# Tuning a minibinder against a Ralstonia DUF6714 protein

The starting design is a 77-residue minibinder that sets its first helix, its strands and their neighbouring loops against a DUF6714 family protein from Ralstonia solanacearum. Every structure and binding outcome here is computed, not measured.

Target sequence: MEASFDMPAIDALSVAKEIRAAFGARCRPSRAIASSELTEDELAALDEIMALDWRETNASRWEKLADVVSWLSPEGFCYYLPGILISTLEEQCPNLIAACSVLFMLDRTPTIEMWDEFFLERWSRFTVGELEVIATWINWISEEGGAALDDVSLTRALLNIDLLMTLSKKDRG

Starting binder: SFRERVREFKRKLKERAREKGRDEEDDDVIIMLSPEGNGLIIRVEEEDLPKAMSFVEKLAEEYPDLRYVQIRREKKR

Predicted structure:
Amino acid sequence: MEASFDMPAIDALSVAKEIRAAFGARCRPSRAIASSELTEDELAALDEIMALDWRETNASRWEKLADVVSWLSPEGFCYYLPGILISTLEEQCPNLIAACSVLFMLDRTPTIEMWDEFFLERWSRFTVGELEVIATWINWISEEGGAALDDVSLTRALLNIDLLMTLSKKDRG
Amino acid sequence: SFRERVREFKRKLKERAREKGRDEEDDDVIIMLSPEGNGLIIRVEEEDLPKAMSFVEKLAEEYPDLRYVQIRREKKR
């Protein structure tokens, strides 16, 4: 039997706990740079993030350094992602610019054959458990009206998460 | 390149801030959302809104894949 459509709002602190549990095993990356064309100022910004464990980041740091999201290596992106998500949840800032960058990566054609290498080498690294909590976070963003993305874009993001989970399950079987 | 166009516009905004004696704390911010040039958020003070809008218009002509653009107003007070 379907539960009531008047479900309680998603609890931000509960989702943050789930994210900490899902991402807790990831190792801090030794190499962080996706592109050799960064300027001195851009490298300095990357170094500011790389000086922190993902657990030490917060909304203030991510607003100042949001560009870094697109400059992180695939391993670095996967390591620091929970810092971005938890910052939106615990500090109640669903419009964090870094969060917009994350969602924009997912706002692409939900067809595996159309995915580019930038997307694949980052997003194929997540486990099913990690992808599940990312999906819960996207639903929280949707409830809050965050990231200034429309319903179509958020739906595409969720569809791509579903496809990624399917791929992750096939790799085990 | 898209990245170079964004860098140049950031530089121009910083130069104008200095010329107006605003070269300390609240620099205008331009955030690139993707390395392919598909998304951009620009955070500027109100006086720079027309320049930011003109920049985005020109950028969209050169980069037809640019799909996601925001111009956010920086709160000065």

On the binder's first helix, Arg3, Arg7 and Lys10 make polar contacts with target Ser35, Glu42 and Asp67, respectively. Binder Ser34, Arg67 and Tyr68 gather around target Phe104, while binder Ile41 rests against target Ile97 and Cys100.

Each step mutates the best design so far, the incumbent, and is compared with it. Residues belong to the binder unless marked as the target's.

## The first helix

The first step puts lysine in place of Arg7 and arginine in place of Lys10. Introduced together, they compromise the predicted affinity. Arg7 forms a salt bridge with target Glu42, lies against target Thr39 and hydrogen-bonds to the backbone of target Glu37. Lysine keeps only the salt bridge. Arg10 loses the bridge that Lys10 makes to target Asp67, and the binder moves. Preserving charge seems insufficient, though neither mutation can be blamed alone.

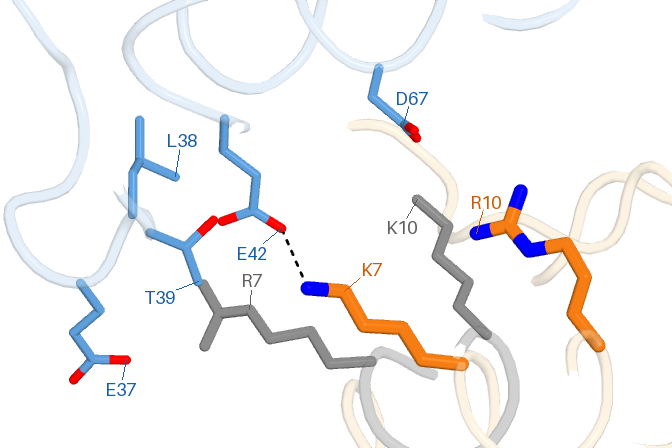
Lysine in place of Arg7 and arginine in place of Lys10 near target Glu37, Thr39, Glu42 and Asp67, with old side chains gray, new ones orange and target residues blue. The close-ups each come from a single predicted structure, whose polar contacts are dashed; only those that persist from model to model count as bonds in the text.

## The strands and an adjoining loop

Once methionine is introduced in place of Tyr68, on the third strand, the design becomes a weaker binder in prediction. Tyrosine leans on target Phe104 and Leu149, whereas methionine finds no lasting partner and the binder settles differently. A broad, rigid ring probably covers this hydrophobic patch better than a flexible chain.

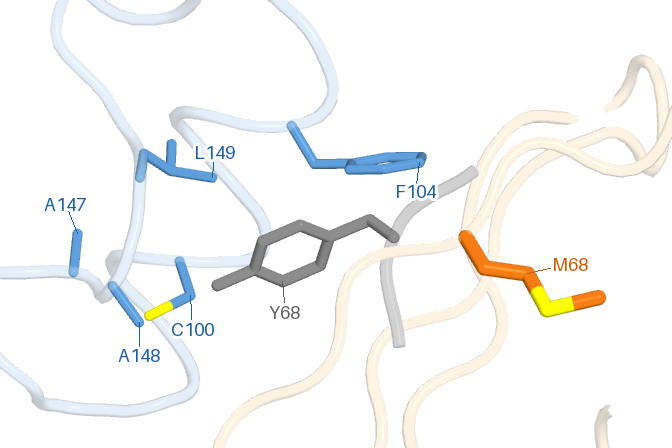
Methionine in place of Tyr68, with target Phe104, Ala148 and Leu149.

The variant with lysine in place of Met32, on the first strand, shows greatly reduced predicted binding. Met32 only grazes target Ser70, and the variant cannot be placed reliably on the target, so contacts do not explain the loss. One possibility is that a charge is costly so near the hydrophobic part of the interface.

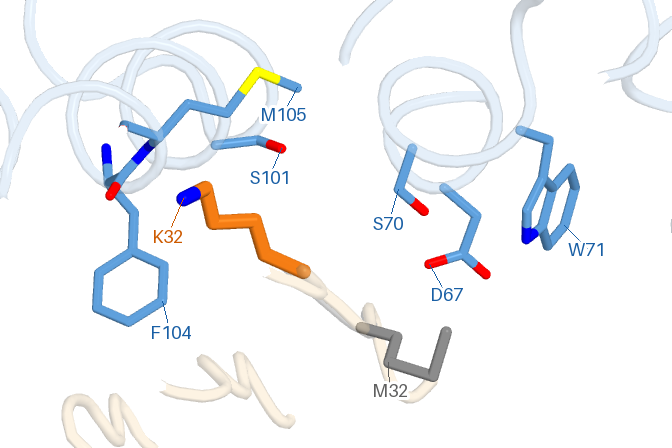
Lysine in place of Met32, overlaid on the earlier design's pose, with target Ser70, Trp71 and Phe104.

With lysine in place of Glu36, in the loop after the first strand, modelled binding is diminished. Glutamate brushes target Arg108, and lysine only skims target Asp107 and Arg108. Meanwhile, Arg67 loses its hold on target Phe104 and the backbone of target Asp107. A positive charge beside a target arginine may unsettle this region. The starting design remains the incumbent.

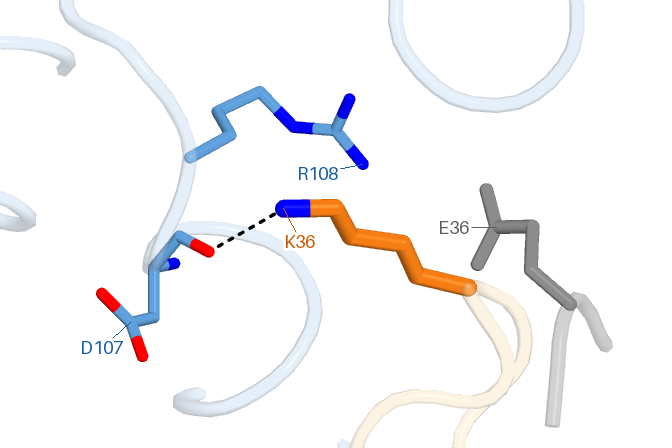
Lysine in place of Glu36 beside target Asp107 and Arg108, with the old binder overlaid on the new pose.

Binding-wise, the variant with valine in place of Ile30 and lysine in place of Arg43 is predicted to be improved. On the first strand, valine stays as lightly engaged with target Asp67 as isoleucine. On the second, lysine retains the salt bridge to target Glu63. Elsewhere, Leu33 now meets target Phe104 and Arg72 rests against target Asn95. A subtle reseating may be responsible, but the two mutations cannot be separated. Both are carried forward.

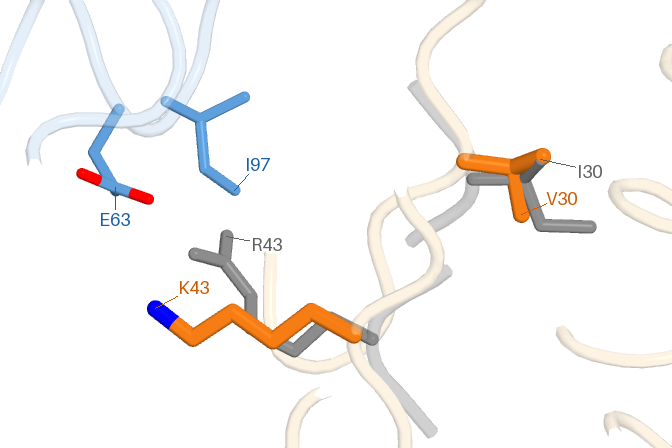
Lysine in place of Arg43 and valine in place of Ile30, with target Glu63 and Ile97.

## The helix beside target Glu42

Introduced into this new incumbent, glutamine in place of Arg7 gives a severely compromised predicted affinity. Glutamine touches target Glu42 and Trp71, but arginine's salt bridge and backbone hydrogen bond are gone, and the binder changes position. A shorter, neutral side chain apparently cannot secure this acidic edge.

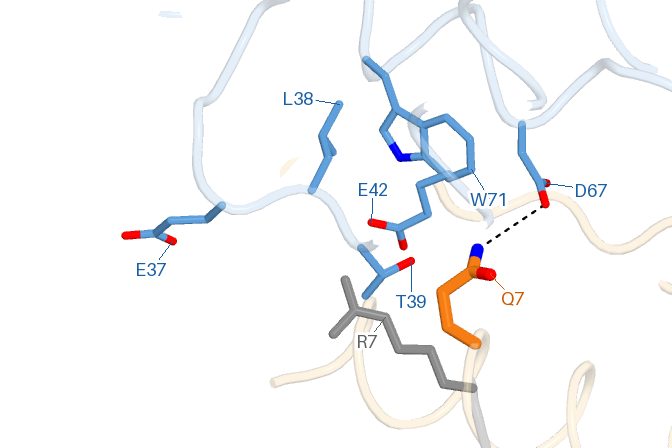
Glutamine in place of Arg7, with target Glu37, Thr39, Glu42 and Trp71.

## The first strand and its approach

Once valine is introduced in place of Asp27, the design is predicted to become a much tighter binder. Neither residue, in the loop before the first strand, keeps contact with the target, so the effect appears indirect. Nearby, Glu25 reaches target Lys64 and Val30 reaches target Ala66, while Ile31 gives up packing against target Ala66, Asp67 and Ile97. Removing a negative charge or reshaping the loop may help the strand settle. Val27 joins the incumbent.

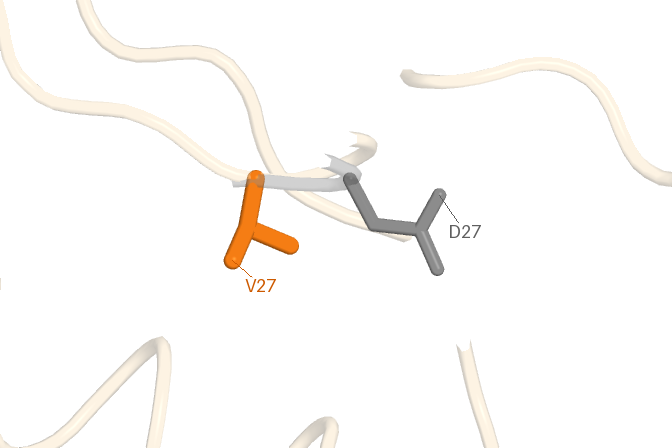
Valine in place of Asp27, with no target residue near enough to draw.

The variant with methionine in place of Ile31 shows sharply reduced computed binding. Ile31 makes backbone hydrogen bonds with target Asp67 and Ser70. Methionine retains only a glancing contact with target Asp67, and the binder is displaced. Beta-branched residues such as isoleucine favor extended strands, so this side chain may serve by holding the backbone in position.

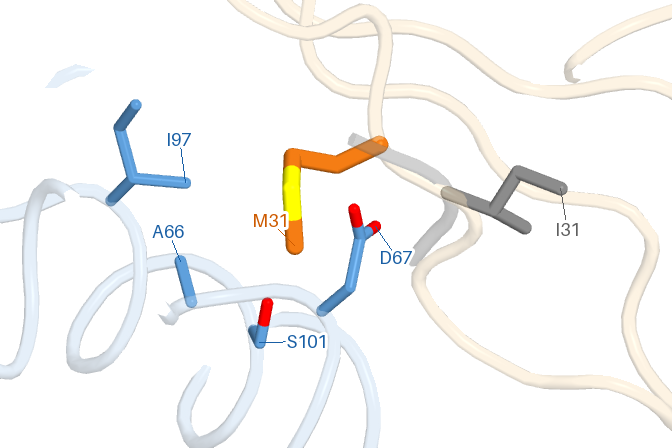
Methionine in place of Ile31, with target Ala66, Asp67, Ile97 and Ser101.

## Charged edges of the site

With glutamate in place of Arg7, on the first helix, predicted binding is greatly diminished. No dependable bound arrangement emerges, so new contacts cannot be read. Glutamate cannot donate arginine's hydrogen bond to the backbone of target Glu37, and it would probably repel target Glu42.

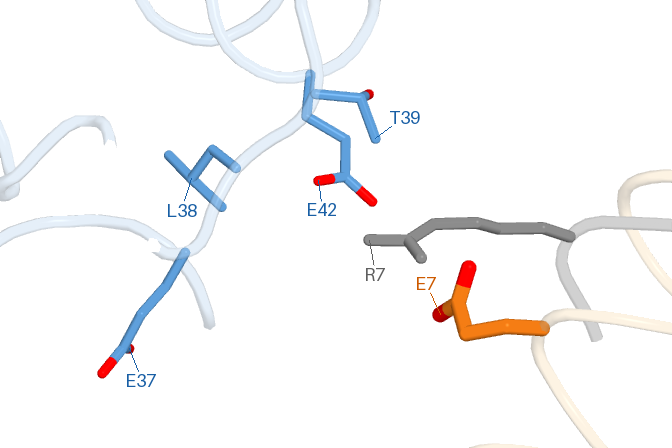
Glutamate in place of Arg7, with target Glu37, Leu38, Thr39 and Glu42.

Binding-wise, the variant with valine in place of Asp28 and arginine in place of Glu36 is modelled as impaired. On the first strand, valine removes a negative charge near target Asp67 but makes only faint contacts. By now Glu36 is well engaged, with hydrogen bonding to target Thr109 and a salt bridge to target Arg156. Arginine trades these for a bridge to target Asp107 and brings like charge near target Arg156. That looks unfavorable, although Val28 may also contribute.

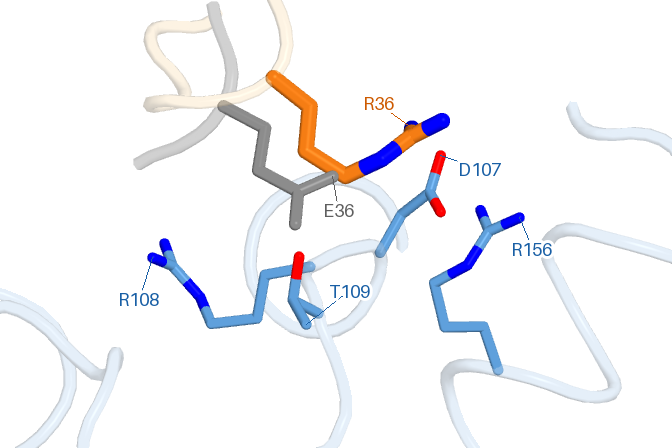
Arginine in place of Glu36, with target Asp107, Arg108, Thr109 and Arg156.

Introduced alone into the current incumbent, lysine in place of Glu36 gives a heavily compromised computed affinity. The links to target Thr109 and Arg156 vanish, leaving a light touch on target Arg108. The same mutation costs less in the starting design, plausibly because glutamate has not yet found those partners there.

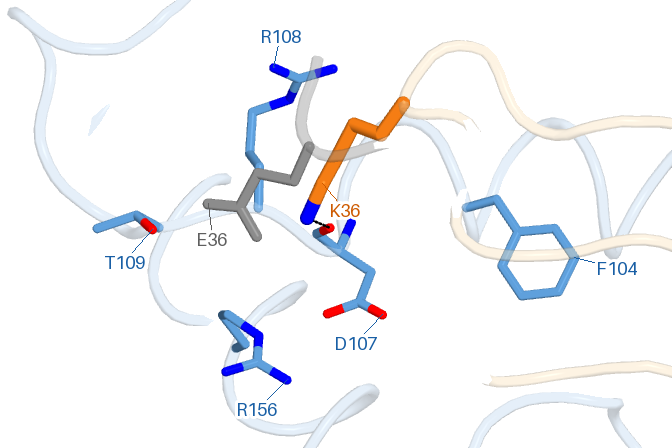
Lysine in place of Glu36, with target Arg108, Thr109 and Arg156.

## Loops around target Phe104 and Arg108

Once phenylalanine is introduced in place of Arg67, just before the third strand, the design is expected to bind more weakly. Arginine lies along target Phe104 and engages target Asp107 through both a salt bridge and a hydrogen bond to its backbone. Phenylalanine sustains no contact. Despite the aromatic neighbour, this spot seems to suit a long chain with a charged tip.

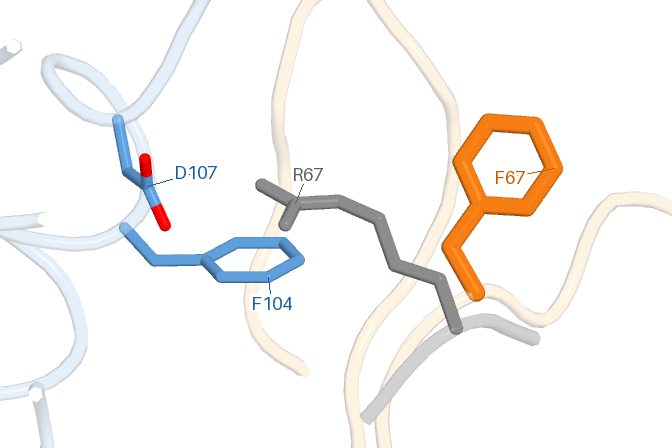
Phenylalanine in place of Arg67, with target Phe104 and Asp107.

The variant with glycine in place of Pro35 shows improved predicted binding. Proline presses against target Arg108 and Asp116, which glycine hardly reaches, but neighbouring Ser34 gains a backbone hydrogen bond with target Arg108. Freed from the proline ring, the loop may adopt a shape worth more than the lost packing. Gly35 is carried forward.

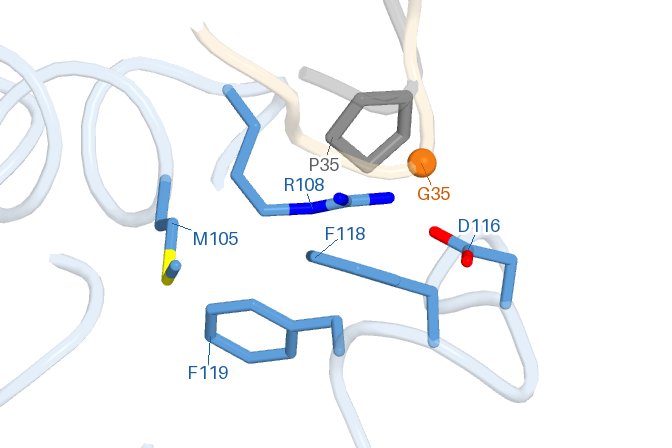
Glycine in place of Pro35, with target Arg108, Asp116 and Phe118.

## Contacts with target Lys64 and Asn95

With arginine in place of Glu25, computed binding is preserved. This loop glutamate lies against target Lys64 and forms a salt bridge with it, while arginine has no consistent partner. The bridge appears to add little, perhaps because water competes for both charges. The incumbent keeps Glu25.

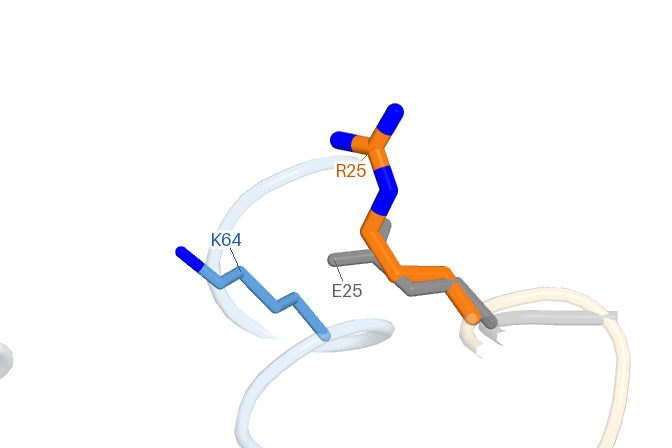
Arginine in place of Glu25, with target Lys64.

Binding-wise, the variant with asparagine in place of Arg72 is predicted to be strongly impaired. From the third strand, arginine rests on target Asn95 and hydrogen-bonds to its backbone. Asparagine, probably too short for the gap, holds no contact. Farther away, Glu36 also loses its bond to the backbone of target Thr109. Arg72 stays.

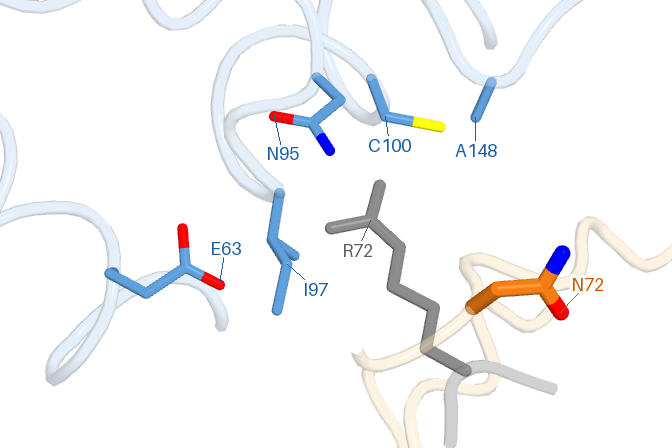
Asparagine in place of Arg72, with target Asn95, Ile97 and Cys100.

## The whole interface

The best design carries valine in place of Asp27 and of Ile30, glycine in place of Pro35, and lysine in place of Arg43. It is predicted to bind far better than the start, with a confidently modelled interface.

Final binder: SFRERVREFKRKLKERAREKGRDEEDVDVVIMLSGEGNGLIIKVEEEDLPKAMSFVEKLAEEYPDLRYVQIRREKKR

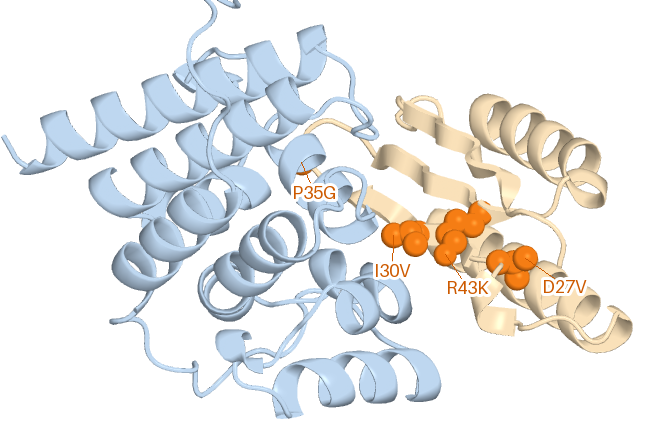
The final complex, with the target pale blue, the binder pale orange and side chains that differ from the start as orange spheres.

Against this target, the predictions favor a hydrophobic centre bordered by well-placed polar groups. Val30, Met32, Leu33 and Ile41 cover the surface around target Ile97, Cys100, Phe104 and Phe118. Aromatic Tyr68 lies against target Phe104 and Leu149, and beta-branched Ile31 supplies backbone hydrogen bonding. At the border, the predictions favor arginine at binder positions 7, 67 and 72, each reaching the target's backbone, and glutamate at position 36, facing target Thr109 and Arg156. In the loops they prefer valine at 27 and glycine at 35, although neither makes much direct contact.

They disfavor lysine at binder position 32, positive charge at 36, methionine at 31 or 68, and shorter, neutral or acidic replacements of the kinds tried for the bordering arginines.